Minibinder swaps against a Parasutterella secunda chalcone isomerase family protein

The starting design was a 66-residue minibinder with two helices, modelled against a chalcone isomerase family protein from Parasutterella secunda, possibly a single domain of it. Nothing here was made or assayed, so structures and binding outcomes alike are predictions.

Target sequence: MKKTIFALGCLLSLSPIWASTTVSDIVYADTLKKDGAQLQLNGAGIREIFVVDVYAAGLYLPQRSSTAEDVINMAGNKTVRLGLLRDVDAGDFVDALNEGILDNTTEDERQALSTELQSLIAVMNKIGDVKKGDIVDFDYSQTHETSVTVNGKLIGEKIGGEALYRTVLKIWLGEKAIDSDLKKSLLKN

Starting binder: MLEGLSDDELFKLSMKMYKEFKKEYDEFVDQNPDISEEEKKEFYDQFEENMKEMKRKLKEYLKEQQ

Predicted starting complex, target first:
Amino acid sequence: MKKTIFALGCLLSLSPIWASTTVSDIVYADTLKKDGAQLQLNGAGIREIFVVDVYAAGLYLPQRSSTAEDVINMAGNKTVRLGLLRDVDAGDFVDALNEGILDNTTEDERQALSTELQSLIAVMNKIGDVKKGDIVDFDYSQTHETSVTVNGKLIGEKIGGEALYRTVLKIWLGEKAIDSDLKKSLLKN
Amino acid sequence: MLEGLSDDELFKLSMKMYKEFKKEYDEFVDQNPDISEEEKKEFYDQFEENMKEMKRKLKEYLKEQQ
């Protein structure tokens, strides 16, 4: 007579993997509802200049991707969410974003988008100074419009054109992205 | 020395230093149109590595200050 009793059921249940990063006090949830769409966090990181952390950034997409080209050309709603980690004067904030656009566009591209870029610059100038803890969103809508919000409030008017928002994404994801470590973090999922 | 700078002064200095260094690299590329795109990429990759090393050294220095 053989007695074999092996009752060791050890089910290791792995918790769901969250594709989120907490950057200082800025928490990036795994999902974001915007304009009737549910977006997924693709990645998040810090914009740093030397020893100074300036803002956290998070990239929200309809689906995750690890390549800049796929993200820039992806259809559907998108959000880049900045969480300010320090106060930044209006001039410095707008100048940095404009430099990112200039670094990642040709003169011909800028001429083709001149009306849209002028409108975006006007919207950004209406932001004013940004304070630590401010949330600045760069949104792309189902109606193919770019909008900017600060703490949930729309700044200026929405600006039509898919090519404009692809240019906005290139600030952080282009060949000469504003911060190469941040670019990697936004694409790490 | 970075001692005695406010957070805002350090931020403004950091932005100024970054812009000045990047401008030097941009001017070199503009003045040397014969370099290949691959050489250009390597040059800007070196800029990025130099910025990272400078960040690391400054962070170590500031951490040693109490």
């Amino acid at each position: 007579m053989k007695k074999t009793i092996f009752a060791l059921g050890c089910l290791l249940s792995l918790s769901p993997i969250w594709a989120s990063t907490t950057v200082s006090d800025i928490v990036y949830a795994d999902t974001l509802k915007k304009d009737g769409a549910q977006l997924q966090l693709n990645g998040a990181g810090i914009r740093e200049i030397f020893v100074v952390d300036v803002y956290a950034a998070g990239l929200y997409l309809p689906q995750r991707s690890s390549t800049a080209e796929d993200v820039i050309n992806m259809a559907g709603n998108k959000t880049v969410r900045l969480g300010l980690l320090r106060d930044v004067d209006a001039g410095d904030f707008v100048d940095a974003l404009n430099e990112g656009i200039l670094d990642n566009t040709t003169e011909d591209e800028r001429q083709a988008l001149s009306t849209e870029l002028q409108s975006l610059i006007a919207v950004m100038n209406k932001i004013g100074d940004v304070k630590k803890g401010d949330i600045v969103d760069f949104d792309y809508s189902q109606t193919h419009e770019t909008s900017v919000t600060v703490n949930g409030k729309l700044i200026g008017e929405k600006i039509g054109g898919e090519a404009l928002y692809r240019t906005v994404l290139k600030i952080w994801l282009g060949e000469k992205a504003i911060d190469s470590d941040l670019k990697k973090s936004l694409l790490k999922n | 020395m970075l001692e005695g700078l406010s957070d805002d002064e350090l931020f403004k200095l950091s932005m100024k230093m970054y812009k000045e260094f990047k401008k030097e690299y941009d001017e070199f590329v503009d003045q040397n149109p014969d370099i290949s795109e691959e050489e250009k990429k390597e040059f800007y990759d070196q800029f990025e590595e130099n910025m990272k090393e400078m960040k690391r050294k400054l962070k170590e220095y500031l951490k040693e200050q109490q």

Both helices closed around the target's Ile49, Phe50, Val51 and Val52, a hydrophobic loop and its flanking strand residues. The first contributed Leu10, Phe11, Ser14, Met15, Met17, Tyr18 and Phe21, and the second Met51, Met54, Leu58 and Leu62. Salt bridges ringed this patch, including binder Asp8 to target Arg86, binder Lys22 to target Asp103, and binder Lys55 and Lys59 to target Glu48. Each candidate carried swaps in the binder and was compared with the parent, the best design up to that point.

1. p.Asp8Glu+p.Lys52Met was predicted to be harmless, with no gain, and the parent stayed. On the first helix, Glu8 kept the salt bridge to target Arg86 but lay near the like-charged target Asp89. On the second, Met52 gave up both a bridge to target Asp181 and an unfavorable approach to target Lys184, changes that may have cancelled.

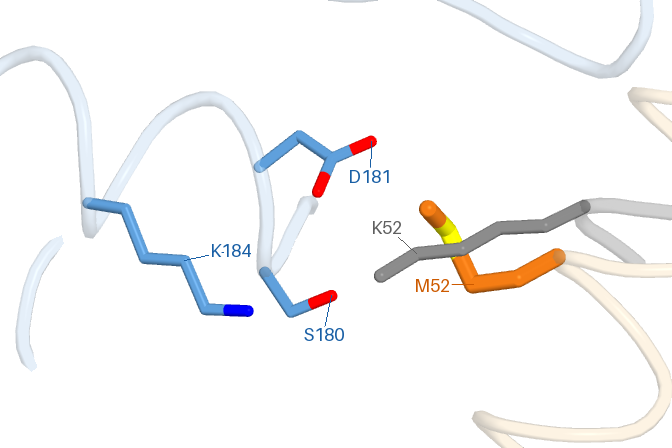
p.Lys52Met beside target Ser180, Asp181 and Lys184, with the old side chain gray, the new one orange and target residues blue. Each close-up shows one of several predicted models, with close polar atoms joined by dashes; the text counts only contacts that most of the models share.

2. p.Asp7Glu+p.Leu58His came out far behind in the prediction and was dropped. Asp7 had made a backbone hydrogen bond to target Arg86, while Leu58 had rested on target Phe50 and Val51. The candidate had no reliable placement, perhaps because polar histidine suited that greasy loop poorly.

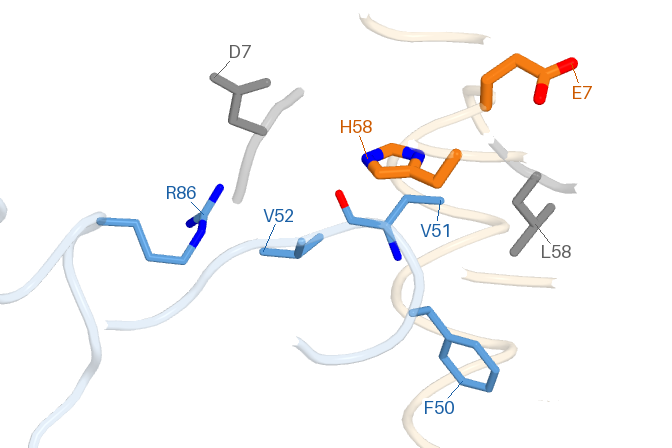
p.Leu58His+p.Asp7Glu laid onto the parent's pose, with target Phe50, Val51, Val52 and Arg86.

3. p.Asp7Tyr+p.Lys52Tyr was predicted to be very harmful and was discarded. Two rings replaced the charged residues that had met target Arg86 and Asp181, and the docking became uncertain. Methionine had been tolerated at binder position 52, so the lost bridge alone seemed an unlikely cause; added bulk or the loss of Asp7 was more plausible.

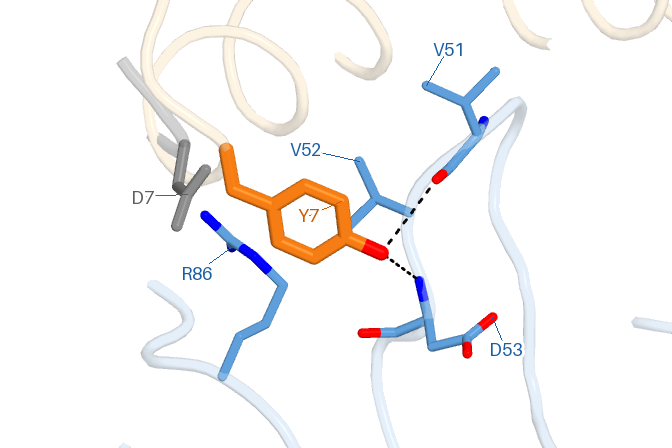
p.Asp7Tyr near target Val51, Val52, Asp53 and Arg86.

4. With p.Phe11Gln+p.Lys19Ser, the candidate fell far behind the parent in the prediction and was not kept. Phe11 had lain against target Val52, Val54, Arg86 and Val88, whereas Lys19, further along the first helix, had no steady partner. Replacing that ring with a polar amide was the likelier reason no convincing complex formed.

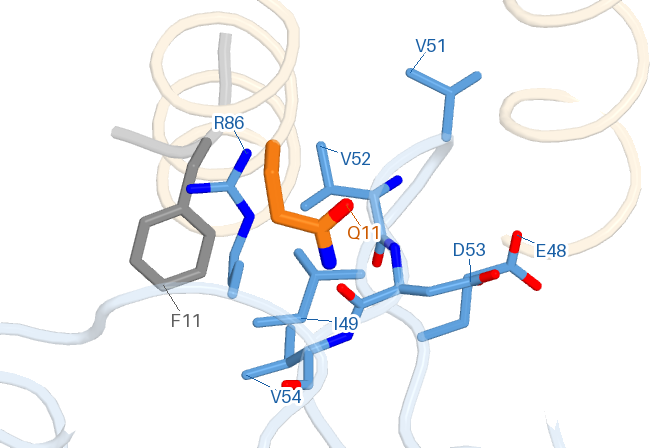
p.Phe11Gln laid onto the parent's pose, with target Glu48, Ile49, Val51 to Val54 and Arg86.

5. p.Lys19His+p.Phe21Leu came out ahead in the prediction and became the parent. His19 formed a hydrogen bond to Glu99 on a target helix, where lysine had made no lasting contact. The smaller Leu21 lost the touch that phenylalanine had on target Phe50. The new bond may have outweighed that loss, but neither swap was tried alone.

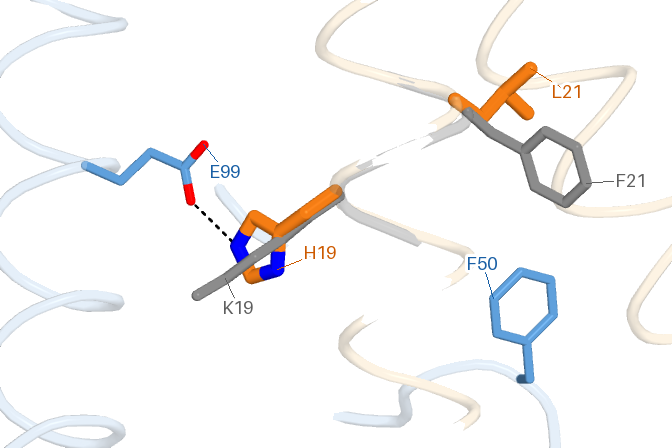
p.Lys19His+p.Phe21Leu with target Phe50 and Glu99.

6. p.Ser14Leu+p.Phe28Tyr was predicted to be harmful, so the parent remained. Ser14 had fitted against target Ile49 and Phe50, but Leu14 reached only Phe50. Binder Leu10 also lost target Val51, and binder Met17 lost target Phe50, as if the larger side chain had propped the first helix away. Neither ring at binder position 28 held a target contact.

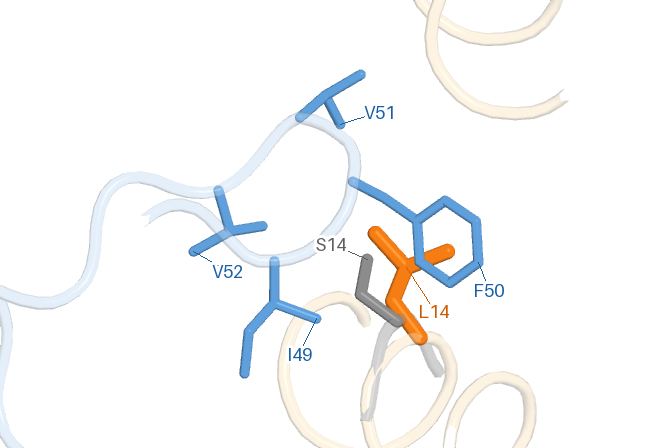
p.Ser14Leu beside target Ile49, Phe50, Val51 and Val52.

7. p.Lys55Val+p.Lys59Glu finished far behind in the prediction and was set aside. Both second-helix lysines had bridged to target Glu48 while lying along the hydrophobic loop. Valine removed one positive charge and glutamate reversed the other, which probably explained why the binder found no dependable position.

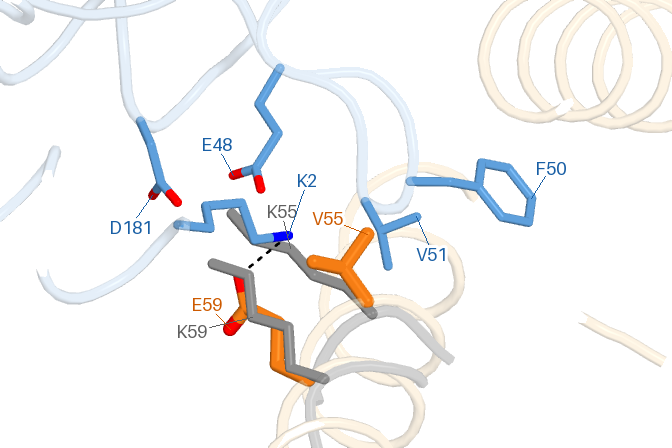
p.Lys55Val+p.Lys59Glu with target Lys2, Glu48, Phe50, Val51 and Asp181.

8. For p.Lys22Tyr+p.Met51Trp the predicted effect was severe harm, and neither swap was kept. Binder Lys22 had paired with target Glu99 and Asp103, despite lying near target Lys176, and binder Met51 had leaned on target Phe50. Lost charge pairing, crowding by tryptophan, or both could have left the binding mode unresolved.

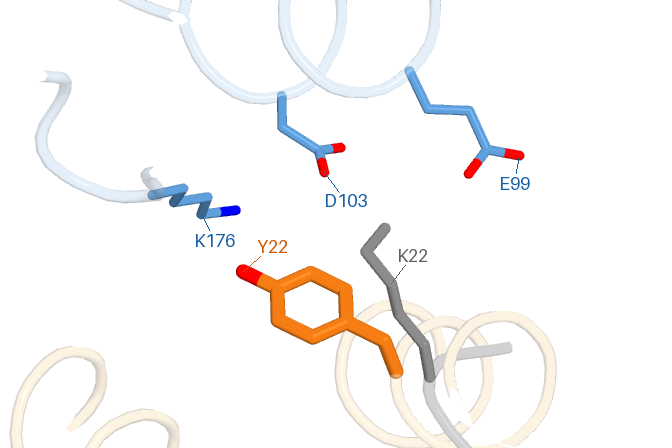
p.Lys22Tyr near target Glu99, Asp103 and Lys176.

9. p.Phe11Val+p.Leu58Val was predicted to be strongly harmful and was dropped. No trustworthy pose emerged once the side chains facing target Val52, Val54, Arg86 and Val88 on one side, and target Val51 on the other, were shortened. Valine kept the hydrophobic character but probably lacked reach, and its branching generally suits helices poorly.

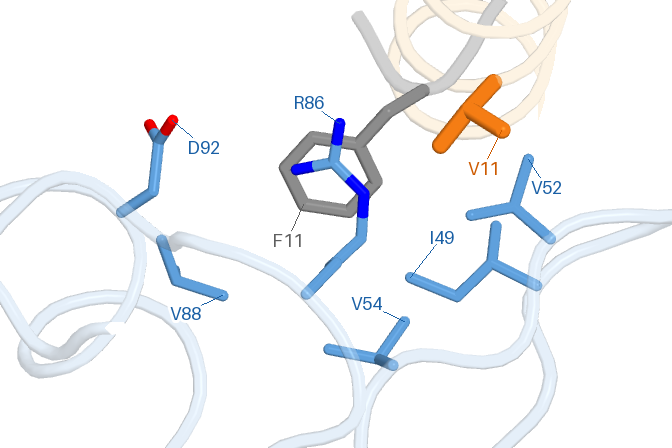
p.Phe11Val laid onto the parent's pose, with target Ile49, Val52, Val54, Arg86, Val88 and Asp92.

10. The prediction put p.Leu10Ile+p.Lys55His far behind, leaving the parent in place. Leu10 had covered target Val51 and Val52, and Lys55 had joined target Glu48 and Phe50. The candidate could not be placed with confidence. Histidine, shorter and mostly uncharged, was probably a poor substitute in the salt bridge, though isoleucine's different shape may also have mattered.

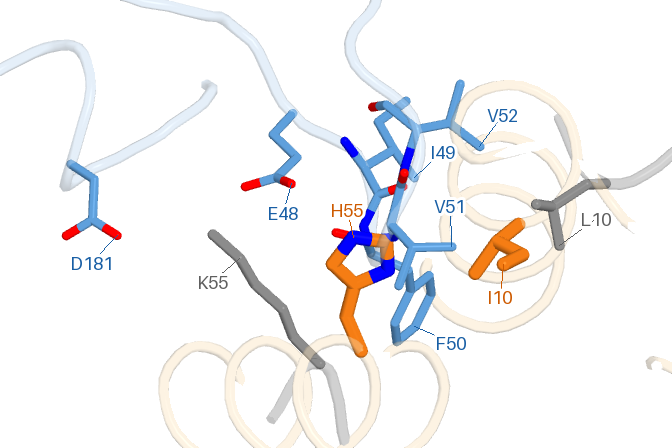
p.Lys55His+p.Leu10Ile laid onto the parent's pose, with target Glu48 to Val52 and Asp181.

11. p.Phe11Arg+p.Lys55Tyr came out far behind in the prediction and was discarded. Arginine put a positive charge where the ring had met target valines and Arg86, while tyrosine removed a positive partner of target Glu48. Either mismatch could have accounted for the lack of a settled pose.

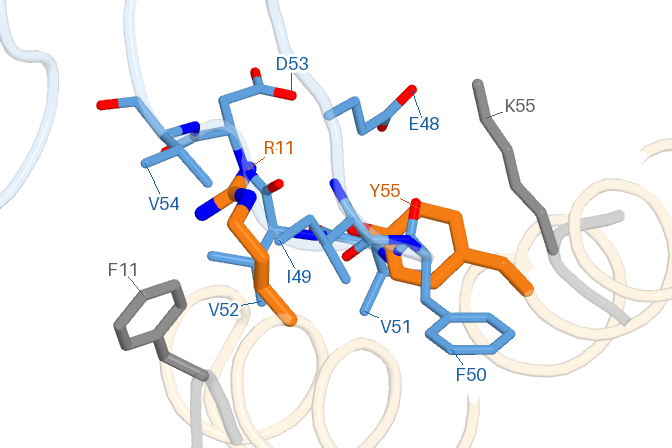
p.Phe11Arg+p.Lys55Tyr laid onto the parent's pose, with target Glu48 to Val54.

12. p.His19Leu+p.Leu62Ala was predicted to be harmful and was not carried forward. Leu19 could not make histidine's hydrogen bond to target Glu99. Near the end of the second helix, Ala62 no longer reached target Val51. Each swap removed a contact, so the cost could not be assigned to either.

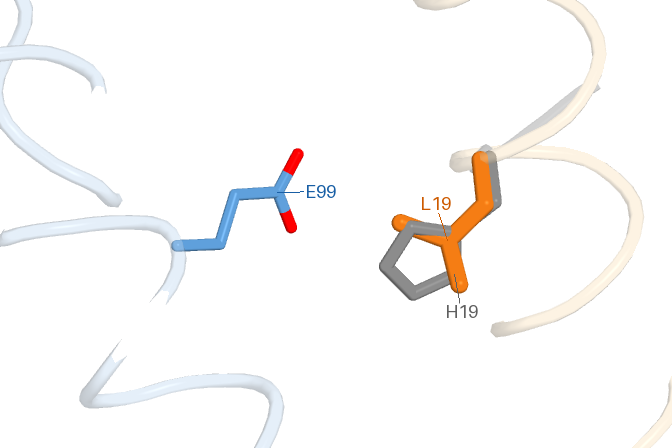
p.His19Leu beside target Glu99.

13. p.Phe11Tyr+p.Tyr44Trp came out far ahead in the prediction and became the parent. Tyr11 stayed on target Val52 and Arg86 but left target Val54 and Val88. On the second helix, Trp44 kept tyrosine's contact with target Lys176 and also reached target Asp103. Binder Glu37 gained a bridge to target Lys176, and binder Leu21 met target Phe50. Meanwhile binder Ser14, His19 and Lys52 lost their links to target Phe50, Glu99 and Asp181, respectively. The broader tryptophan ring may have anchored this flank, although the two swaps were never separated.

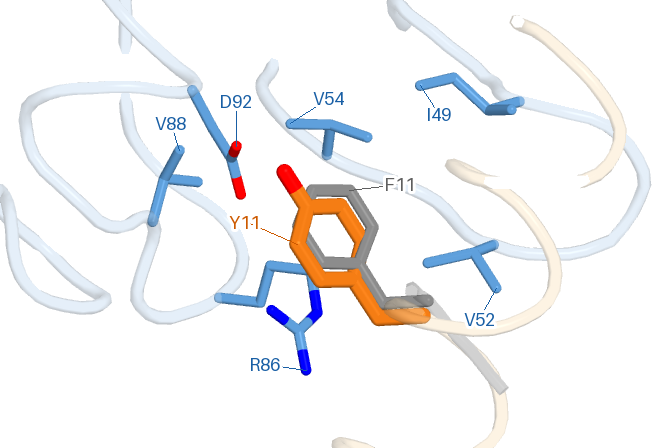
p.Phe11Tyr among target Ile49, Val52, Val54, Arg86, Val88 and Asp92.

14. p.Met15Leu+p.Met51Gln drew about level in the prediction, and the parent was retained. Leu15 lay against target Asp92 and binder Gln51 against target Phe50, just as the methionines had. Side chains of roughly similar size apparently sufficed at both positions, even a polar one beside the target's ring.

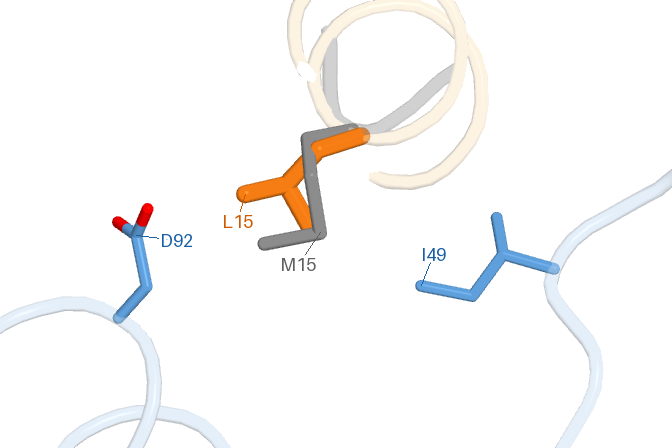
p.Met15Leu near target Ile49 and Asp92.

15. p.Ser14Tyr+p.Glu48Asn was predicted to be very harmful and was dropped. Ser14 had only grazed target Ile49, Phe50 and Val52, and the binder's Glu48 had only brushed target Ala177 and Ser180, yet the candidate had no credible docking. Those faint contacts explained little, but as with leucine earlier, binder position 14 may have lacked room.

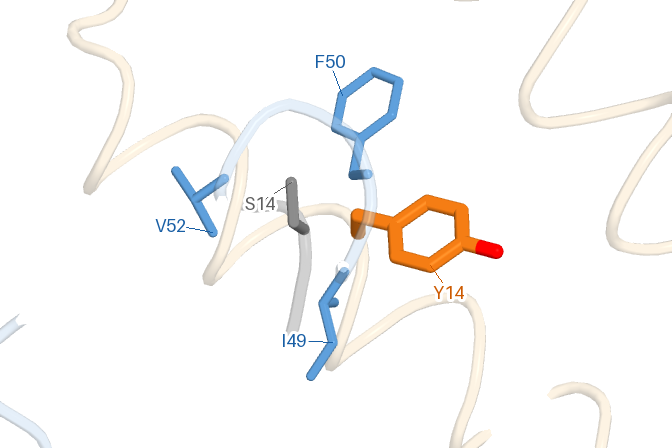
p.Ser14Tyr beside target Ile49, Phe50 and Val52.

16. p.Leu58Asn+p.Leu62Phe came out behind in the prediction and was not kept. Polar Asn58 hardly reached target Val51, while Phe62 maintained leucine's contact with it. The binder shifted, bringing its Ser14 back against target Phe50. Thinner hydrophobic cover from position 58 was a plausible cause, though the larger Phe62 may have contributed.

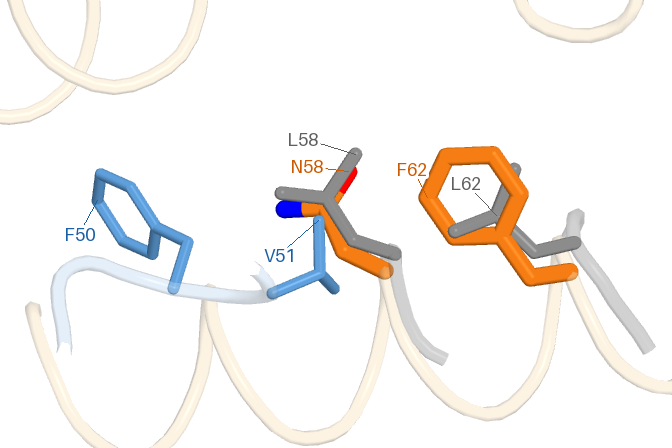
p.Leu58Asn+p.Leu62Phe with target Phe50 and Val51.

The best design overall was candidate 13, carrying p.Phe11Tyr+p.Lys19His+p.Phe21Leu+p.Tyr44Trp. It came out far ahead of the start in the prediction, with a confidently modelled interface.

Final binder: MLEGLSDDELYKLSMKMYHELKKEYDEFVDQNPDISEEEKKEFWDQFEENMKEMKRKLKEYLKEQQ

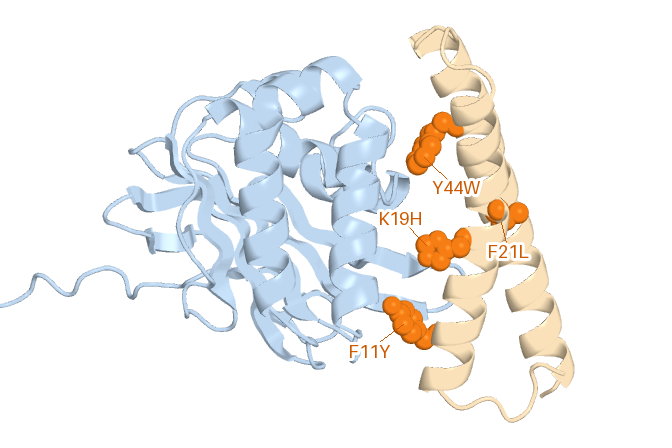
The whole final complex, with the target pale blue, the binder pale orange and side chains that differ from the start as orange spheres.

The predictions favored a close hydrophobic wrap around target Phe50 and Val51. Binder Met17, Tyr18, Leu21, Met51 and Met54 surrounded the former, and Leu10, Leu58 and Leu62 covered the latter. Binder position 11 did best with an aromatic ring against target Val52 and Arg86, and position 14 with a small side chain. Positions 15 and 51 accepted leucine and glutamine, and the salt bridge from position 52 appeared dispensable.

Around that core, the predictions favored complementary charges: binder Asp8 for target Arg86, Lys22 for target Glu99 and Asp103, Lys55 for target Glu48, and Glu37 for target Lys176, with a broad ring at binder position 44 against target Asp103 and Lys176. Since all swaps came in pairs, the cautions are inferences: avoid a non-aromatic residue at binder position 11, bulk at 14 or 51, a shorter or polar replacement for Leu58, and removal of the lysines facing the target's acidic residues at Glu48, Glu99 and Asp103.